A site built mostly from long helices poses an awkward chemical problem: nonpolar side chains lie among charged ones, and a binder has to cover the former without leaving the latter cut off from both water and a partner. The target here is V-type proton ATPase subunit G from Sordariomycetes, and the binder is a 72-residue minibinder that meets it with two helices. All structures and binding outcomes below are predicted, not measured.

Target sequence: MSAQNSAGIQQLLNAEQDASKIVQKAREYRTKRVREARDEAKQEIADYKAKKEEEYKKFEAEHSKGNEQAEVEANQEAEKQIKSIQEAGKKGQAQVIKNLLSAVFDVNPVPPTKS

Starting binder: SILKKILIKVLIKLFPELVSKLFSAVDNRLAKLEKKGKKVSPEYIEKVYEVLIRIIKKLSKILDKEVEKILN

Predicted starting complex, target first:
């Protein structure tokens, strides 16, 4: 086994290791970008939900002042209607989700911009 | 009126449920695309989530307008 053959083999092994490391680093960067995008969207949705719940709670307090018994009855009826709509609307909700999902995925990929 | 209050409470509860289900549906579809061996760029995934947030904000504006109609 000549020293040139050993050196050539080692250069090929080094190049393969370098290429594998570049591919692994690109894969890790992709995974990190995807996770960050998902987590950011999840956080924005959670913040948005909390903001809307607070806004409706303020509306509720402003329009319910002075009649706690009517407020309890309205809450009970609202929960009853919510359950009824959820049961009756399972097909309709699925269709709305399907339509919204199509709208989200109909966009063509474009490079991200900072604006 | 009591009816307007009931309608607004119904909308408050149903909208977050819709948003959560839409987010889960987007996650699931992205996962299916990756399973099919399609090369999905990070830019596309980022755009998909950006569009999702825009749609949620547009739906919220529509909901706010409908609440104003109920109040009038």

Each trial mutates the incumbent, the best binder so far, and is judged against it. Mutations are carried forward only when the variant becomes the new incumbent.

In the first trial the binder takes on K5M, and the predicted result is an improvement in binding. K5, near the start of helix 1, forms a salt bridge with target E71, whereas methionine lies against target Y56 and F59. A flexible nonpolar chain on aromatic rings plausibly repays the lost ion pair. The variant becomes the incumbent.

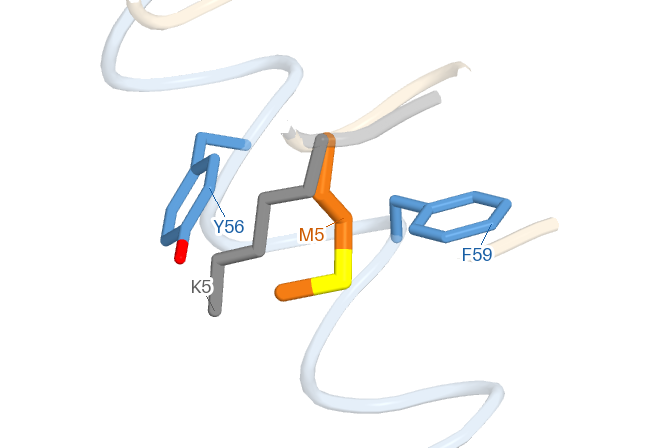
K5M beside target Y56 and F59, with the old binder laid onto the new pose, the old side chain gray, the new one orange and target residues blue. Each close-up shows one of several predicted models, with close polar atoms joined by dashes; the text counts only contacts that most of the models share.

In trial 2, the computed effect of F23A, E34D and Y44F is a reduction in binding. In the incumbent, F23 covers target A37, R38 and A41, E34 pairs with target R30, and Y44 meets target F105 and N108. The variant cannot be placed reliably. Losing the ring at position 23 is a reasonable suspect, but no mutation is isolated.

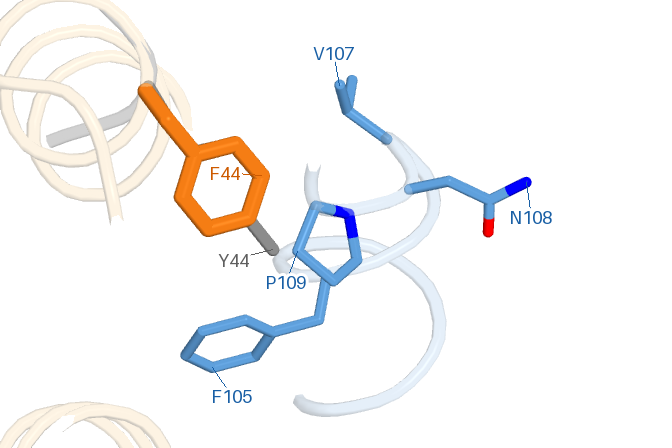
Y44F near target F105, V107, N108 and P109, with the variant laid onto the earlier pose.

The I53Y variant of trial 3 is predicted to perform far worse than the incumbent. I53, on helix 2, rests against target A37 and E40; with tyrosine, no dependable complex emerges. The space beside a small alanine probably suits a compact aliphatic group better than a long, rigid phenol.

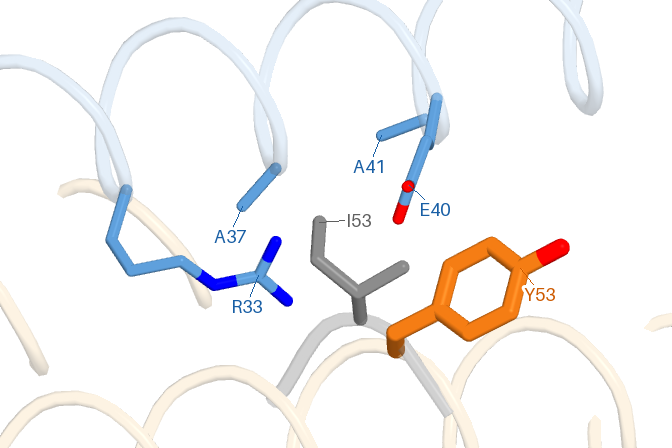
I53Y with target R33, A37, E40 and A41.

With S1A, I12L and L30F in trial 4, the modelled complex seems more loosely bound. Beforehand, S1 grazes target F59, I12 lies along target K49 and K52, and L30 touches target F105. The mutations alter shape more than chemistry, and the variant's uncertain placement leaves the loss unexplained.

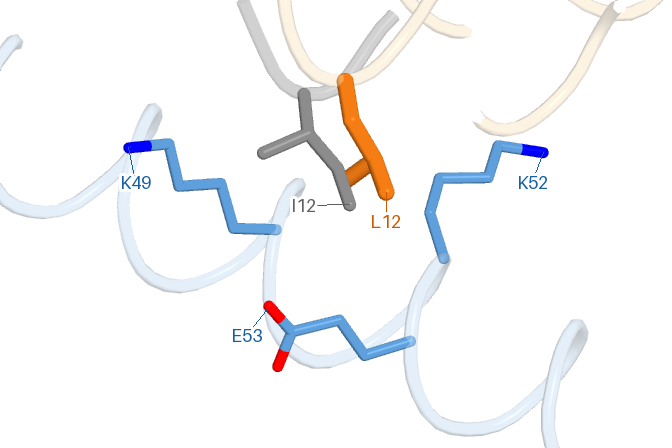
I12L with target K49, K52 and E53.

Were the binder to adopt M5Q, L14Q and D64Y, as in trial 5, the expected result would be a large loss of binding. Glutamine puts a polar amide where M5 covers target Y56 and F59, and tyrosine removes the charge that pairs D64 with target K52. L14 only brushes target Q93. Positions 5 and 64 seem the likelier causes, though no trustworthy pose confirms this.

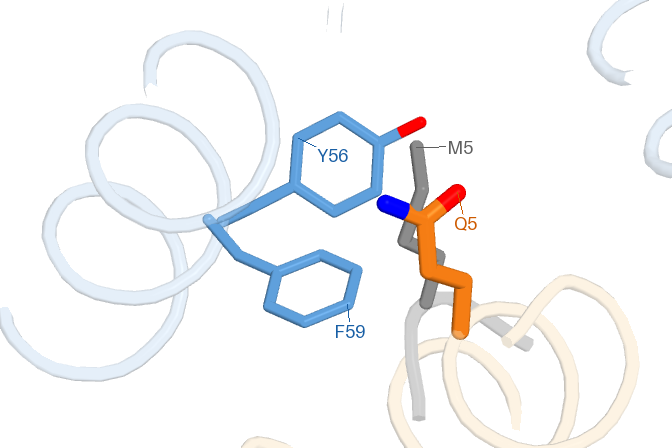
M5Q near target Y56 and F59, with the variant laid onto the earlier pose.

In trial 6, the predicted effect of I6L, R29Q and K47A is an improvement. Leucine at position 6 keeps target A78 and I82 while exchanging Q81 for E79. Q29 touches target F105 as the arginine does, and A47 gives up a marginal contact with target V107. Elsewhere, binder I53 reaches target A41. A subtly better fit or the shedding of unpaired positive charges could be responsible, and all three mutations enter the incumbent.

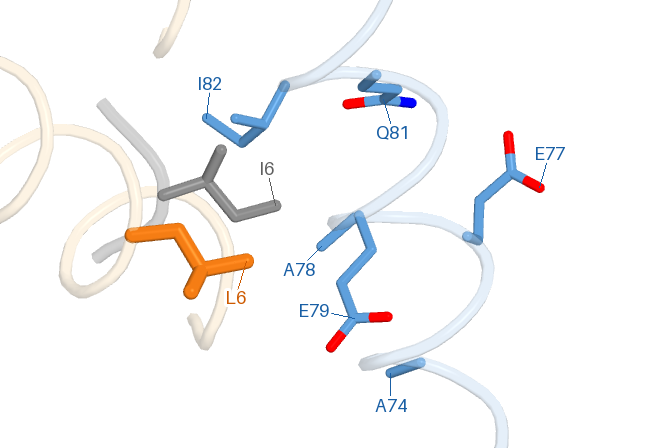
I6L with target A78, E79, Q81 and I82.

The trial 7 variant, carrying I2L, F15K and K21N, is computed to perform far worse. I2 contacts target H63, E71 and N75, but leucine merely skims target A70. Replacing F15 with lysine keeps target Y48 and adds a salt bridge to E44, at the cost of target I45. N21 still hydrogen-bonds to target Q93, now through backbone. The new ion pair apparently cannot offset the lost packing.

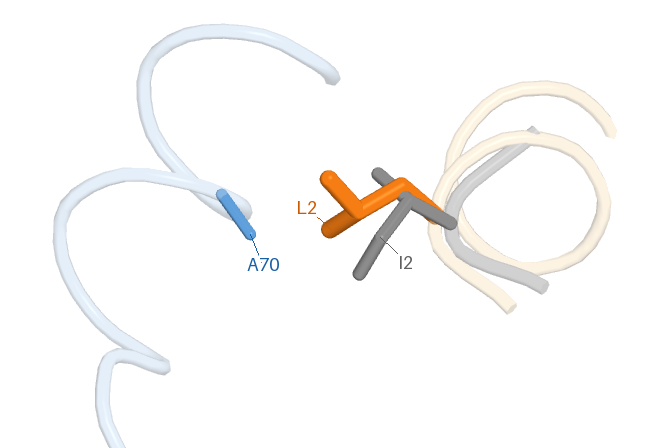
I2L near target A70, with the old binder laid onto the new pose.

With V51K in trial 8, the predicted complex seems more tightly bound. Valine at this helix 2 position touches target V104. Lysine keeps that contact, extends to V107, and hydrogen-bonds to the target backbone at A103 and D106. A target helix ends here, and helix ends expose carbonyl oxygens, so lysine probably serves as both a nonpolar stem and a charged cap. K51 joins the incumbent.

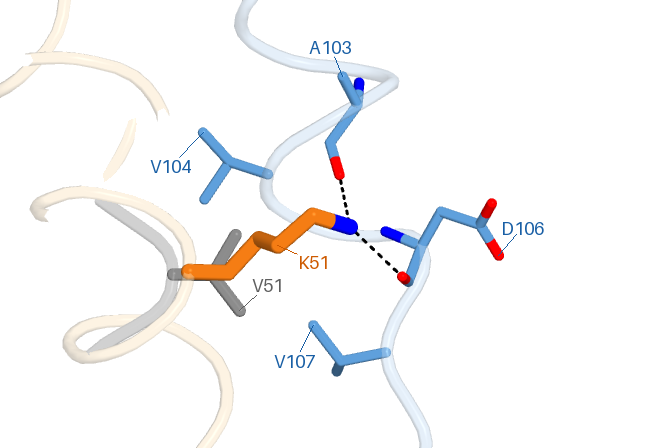
V51K with target A103, V104, D106 and V107.

Giving the binder K9R, E17D and I53A in trial 9 results in a large predicted loss. R9 stays against target Y56 and adds a hydrogen bond to it, while D17 turns a glancing contact with target Q93 into a hydrogen bond. A53, however, loses the isoleucine's hold on target A37, E40 and A41. Hydrogen bonds that compete with water may be poor compensation for that gap.

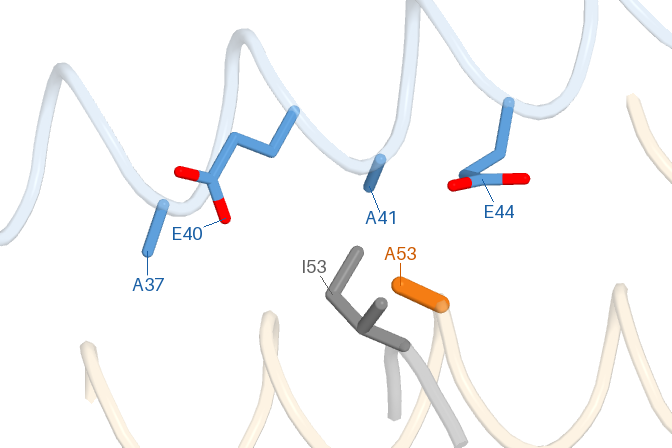
I53A with target A37, E40, A41 and E44.

In trial 10, the modelled effect of F15L, P16Y and E43S is a steep reduction in binding. F15 spans target I45 and Y48, whereas leucine finds no lasting partner. Y16 retains the proline's contact with target I45 but not K49, and S43 loses a faint touch on target P109 and P111. As in trial 7, removing the F15 ring accompanies a large loss, although neither trial isolates it.

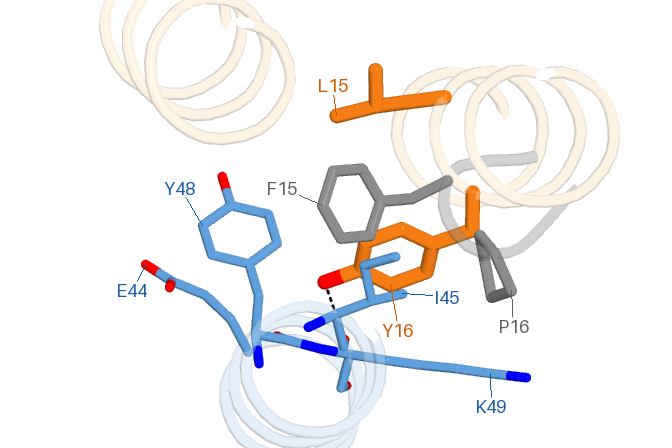
P16Y and F15L with target E44, I45, Y48 and K49.

The A25F, E46R and L52E variant of trial 11 is expected to perform far worse, and its position on the target is unresolved. Each mutation offers a possible reason. Phenylalanine adds bulk where A25 meets target L101, arginine turns the E46 salt bridge with target R33 into a meeting of like charges, and glutamate puts a charge where L52 covers target V104.

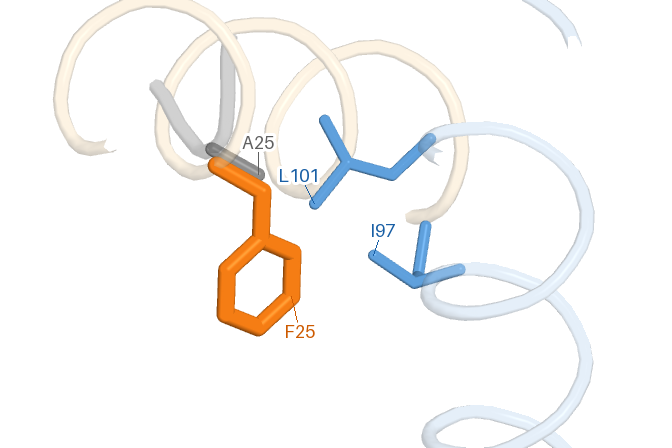
A25F near target I97 and L101, with the variant laid onto the earlier pose.

With L3Y, K9R and I53A in trial 12, the computed complex seems much more loosely bound. L3 nestles among target A78, Q81 and I82, while tyrosine only grazes A78 and I85. R9 again hydrogen-bonds to target Y56, and A53 again loses contact. The repetition casts suspicion on I53A, though K9R accompanies it both times.

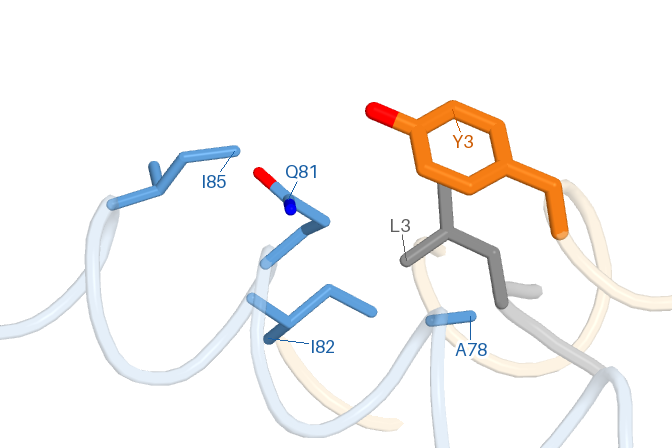
L3Y with target A78, Q81, I82 and I85.

Were the binder to take on L3R, L6M and V19T, as in trial 13, the predicted result would be a loss of binding. Arginine abandons the L3 contacts apart from a light touch on target Q81. M6 keeps target E79 and I82 but loses A78, and T19 stays on target I45 with a hydroxyl in place of a methyl. Each change plausibly erodes nonpolar packing.

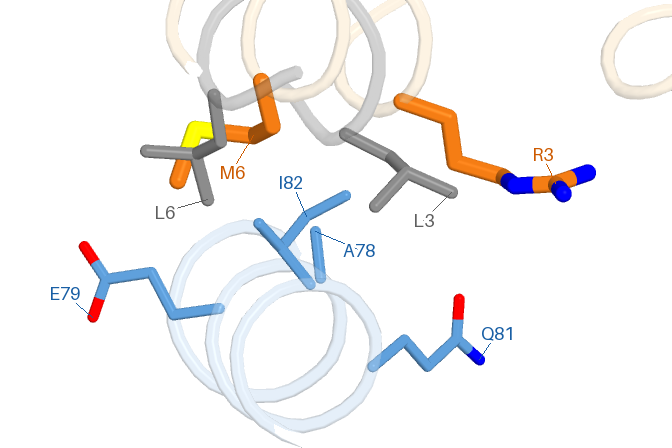
L6M and L3R with target A78, E79, Q81 and I82.

In trial 14, the computed effect of K4W, L6W and L18S is a large reduction. W4 keeps target F59 and adds E55, while W6 trades target A78 for N75. S18 replaces the leucine's packing against target Q93 with a hydrogen bond. Binder L22 and I70 also lose target V104 and I85, respectively, suggesting that the changes unsettle the wider fit.

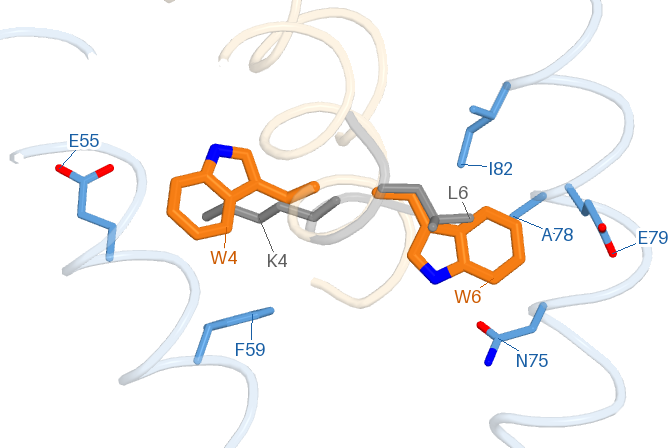
L6W and K4W with target E55, F59, N75, A78, E79 and I82.

The trial 15 variant, with D27E, E46V and S60K, is predicted to perform better than the incumbent. E27 preserves the salt bridge to target R38. V46 surrenders the ion pair with target R33 but lies against Y29, R30 and R33, and binder E50 takes over the pairing. K60 keeps the serine's contact with target Y48 and adds a salt bridge to E44. Packing thus appears to grow without stranding a charge, and all three mutations are carried forward.

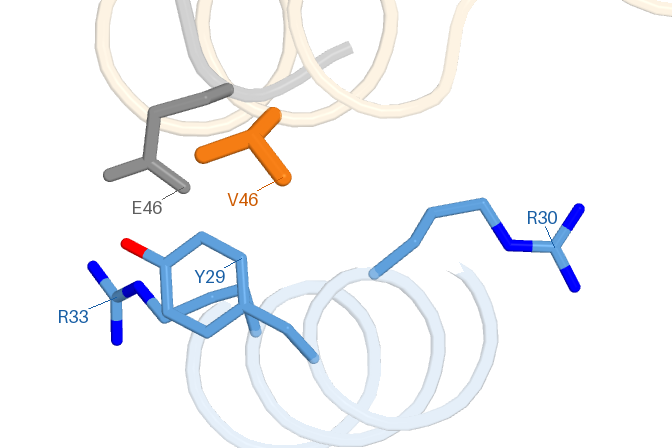
E46V with target Y29, R30 and R33.

With L3Y alone in trial 16, the modelled complex seems more loosely bound. Tyrosine touches and hydrogen-bonds to target Q81 but lets go of A78 and I82. Together with trials 12 and 13, this suggests that leucine's aliphatic fit is worth more here than a larger side chain with a polar tip.

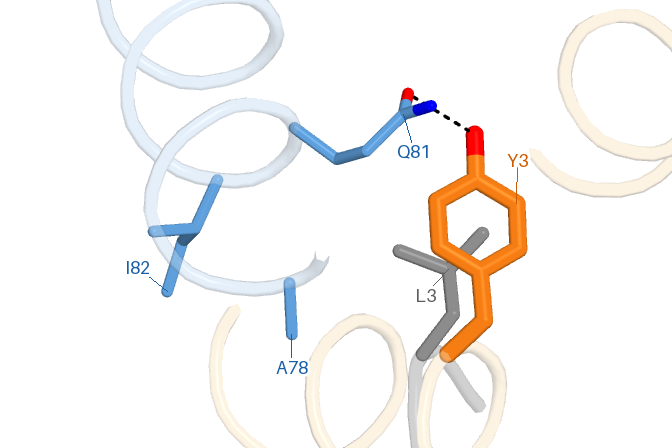
L3Y with target A78, Q81 and I82.

When the binder takes on K60M in trial 17, the predicted result is a large loss of binding. Methionine still rests on target Y48 but cannot form the salt bridge with E44, and some helix 1 contacts also slip, including that of L3 with target I82. Since the side chains are similar in length, lysine's charge is probably what counts in this incumbent.

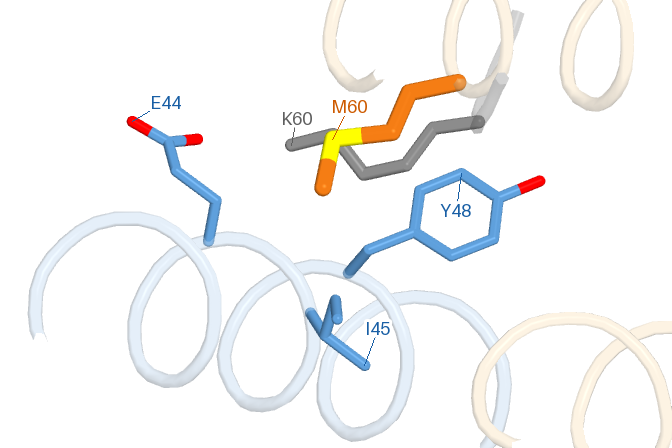
K60M with target E44, I45 and Y48.

In trial 18, the expected effect of I45T, V46E and K60S is a large reduction in binding. Binder position 45 shifts from target R30 to V34. E46 regains its salt bridge with target R33 but forfeits the valine's packing, and S60 keeps target Y48 without reaching E44. The result agrees with trials 15 and 17, although I45T may share the responsibility.

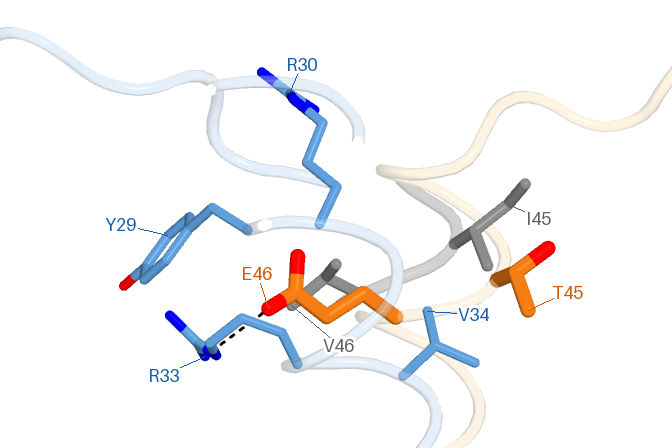
V46E and I45T with target Y29, R30, R33 and V34.

The best design overall is the incumbent from trial 15, which carries K5M, I6L, D27E, R29Q, E46V, K47A, V51K and S60K. It is predicted to bind far better than the starting binder, and its interface is modelled with confidence.

Final binder: SILKMLLIKVLIKLFPELVSKLFSAVENQLAKLEKKGKKVSPEYIVAVYEKLIRIIKKLKKILDKEVEKILN

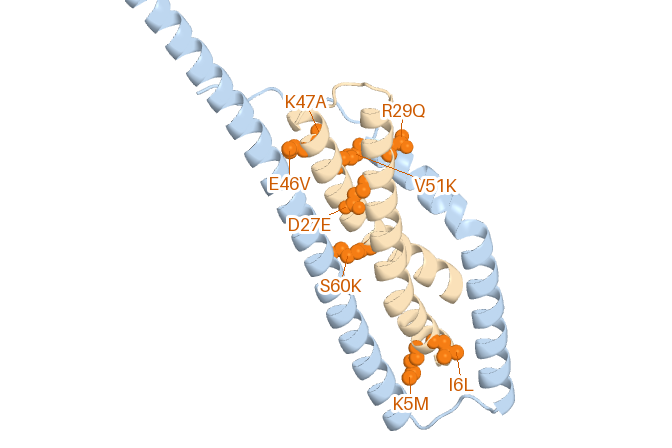
The whole final complex, with the target pale blue, the binder pale orange and the side chains that differ from the start as orange spheres.

Along binder helix 1, the predictions favor closely fitted nonpolar side chains: methionine at 5 against target Y56 and F59, and leucine at 3 against target A78 and I82. Evidence from combined mutations also supports leucine at 6, phenylalanine at 15 over target I45 and Y48, and phenylalanine at 23 beside target A37 and A41.

On helix 2, they favor isoleucine at 53, lysine at 51 to reach the target backbone at A103 and D106, and lysine at 60 to pair with target E44. Valine at 46, with binder E50 attending to target R33, is favored less certainly. The predictions argue against enlarging position 53 to tyrosine, probably against trimming it to alanine, and against removing the charge at 60. More broadly, they discourage giving up a snug nonpolar contact for a new hydrogen bond or ion pair. Polar interactions fare best on this target when the side chain that makes them keeps its packing too.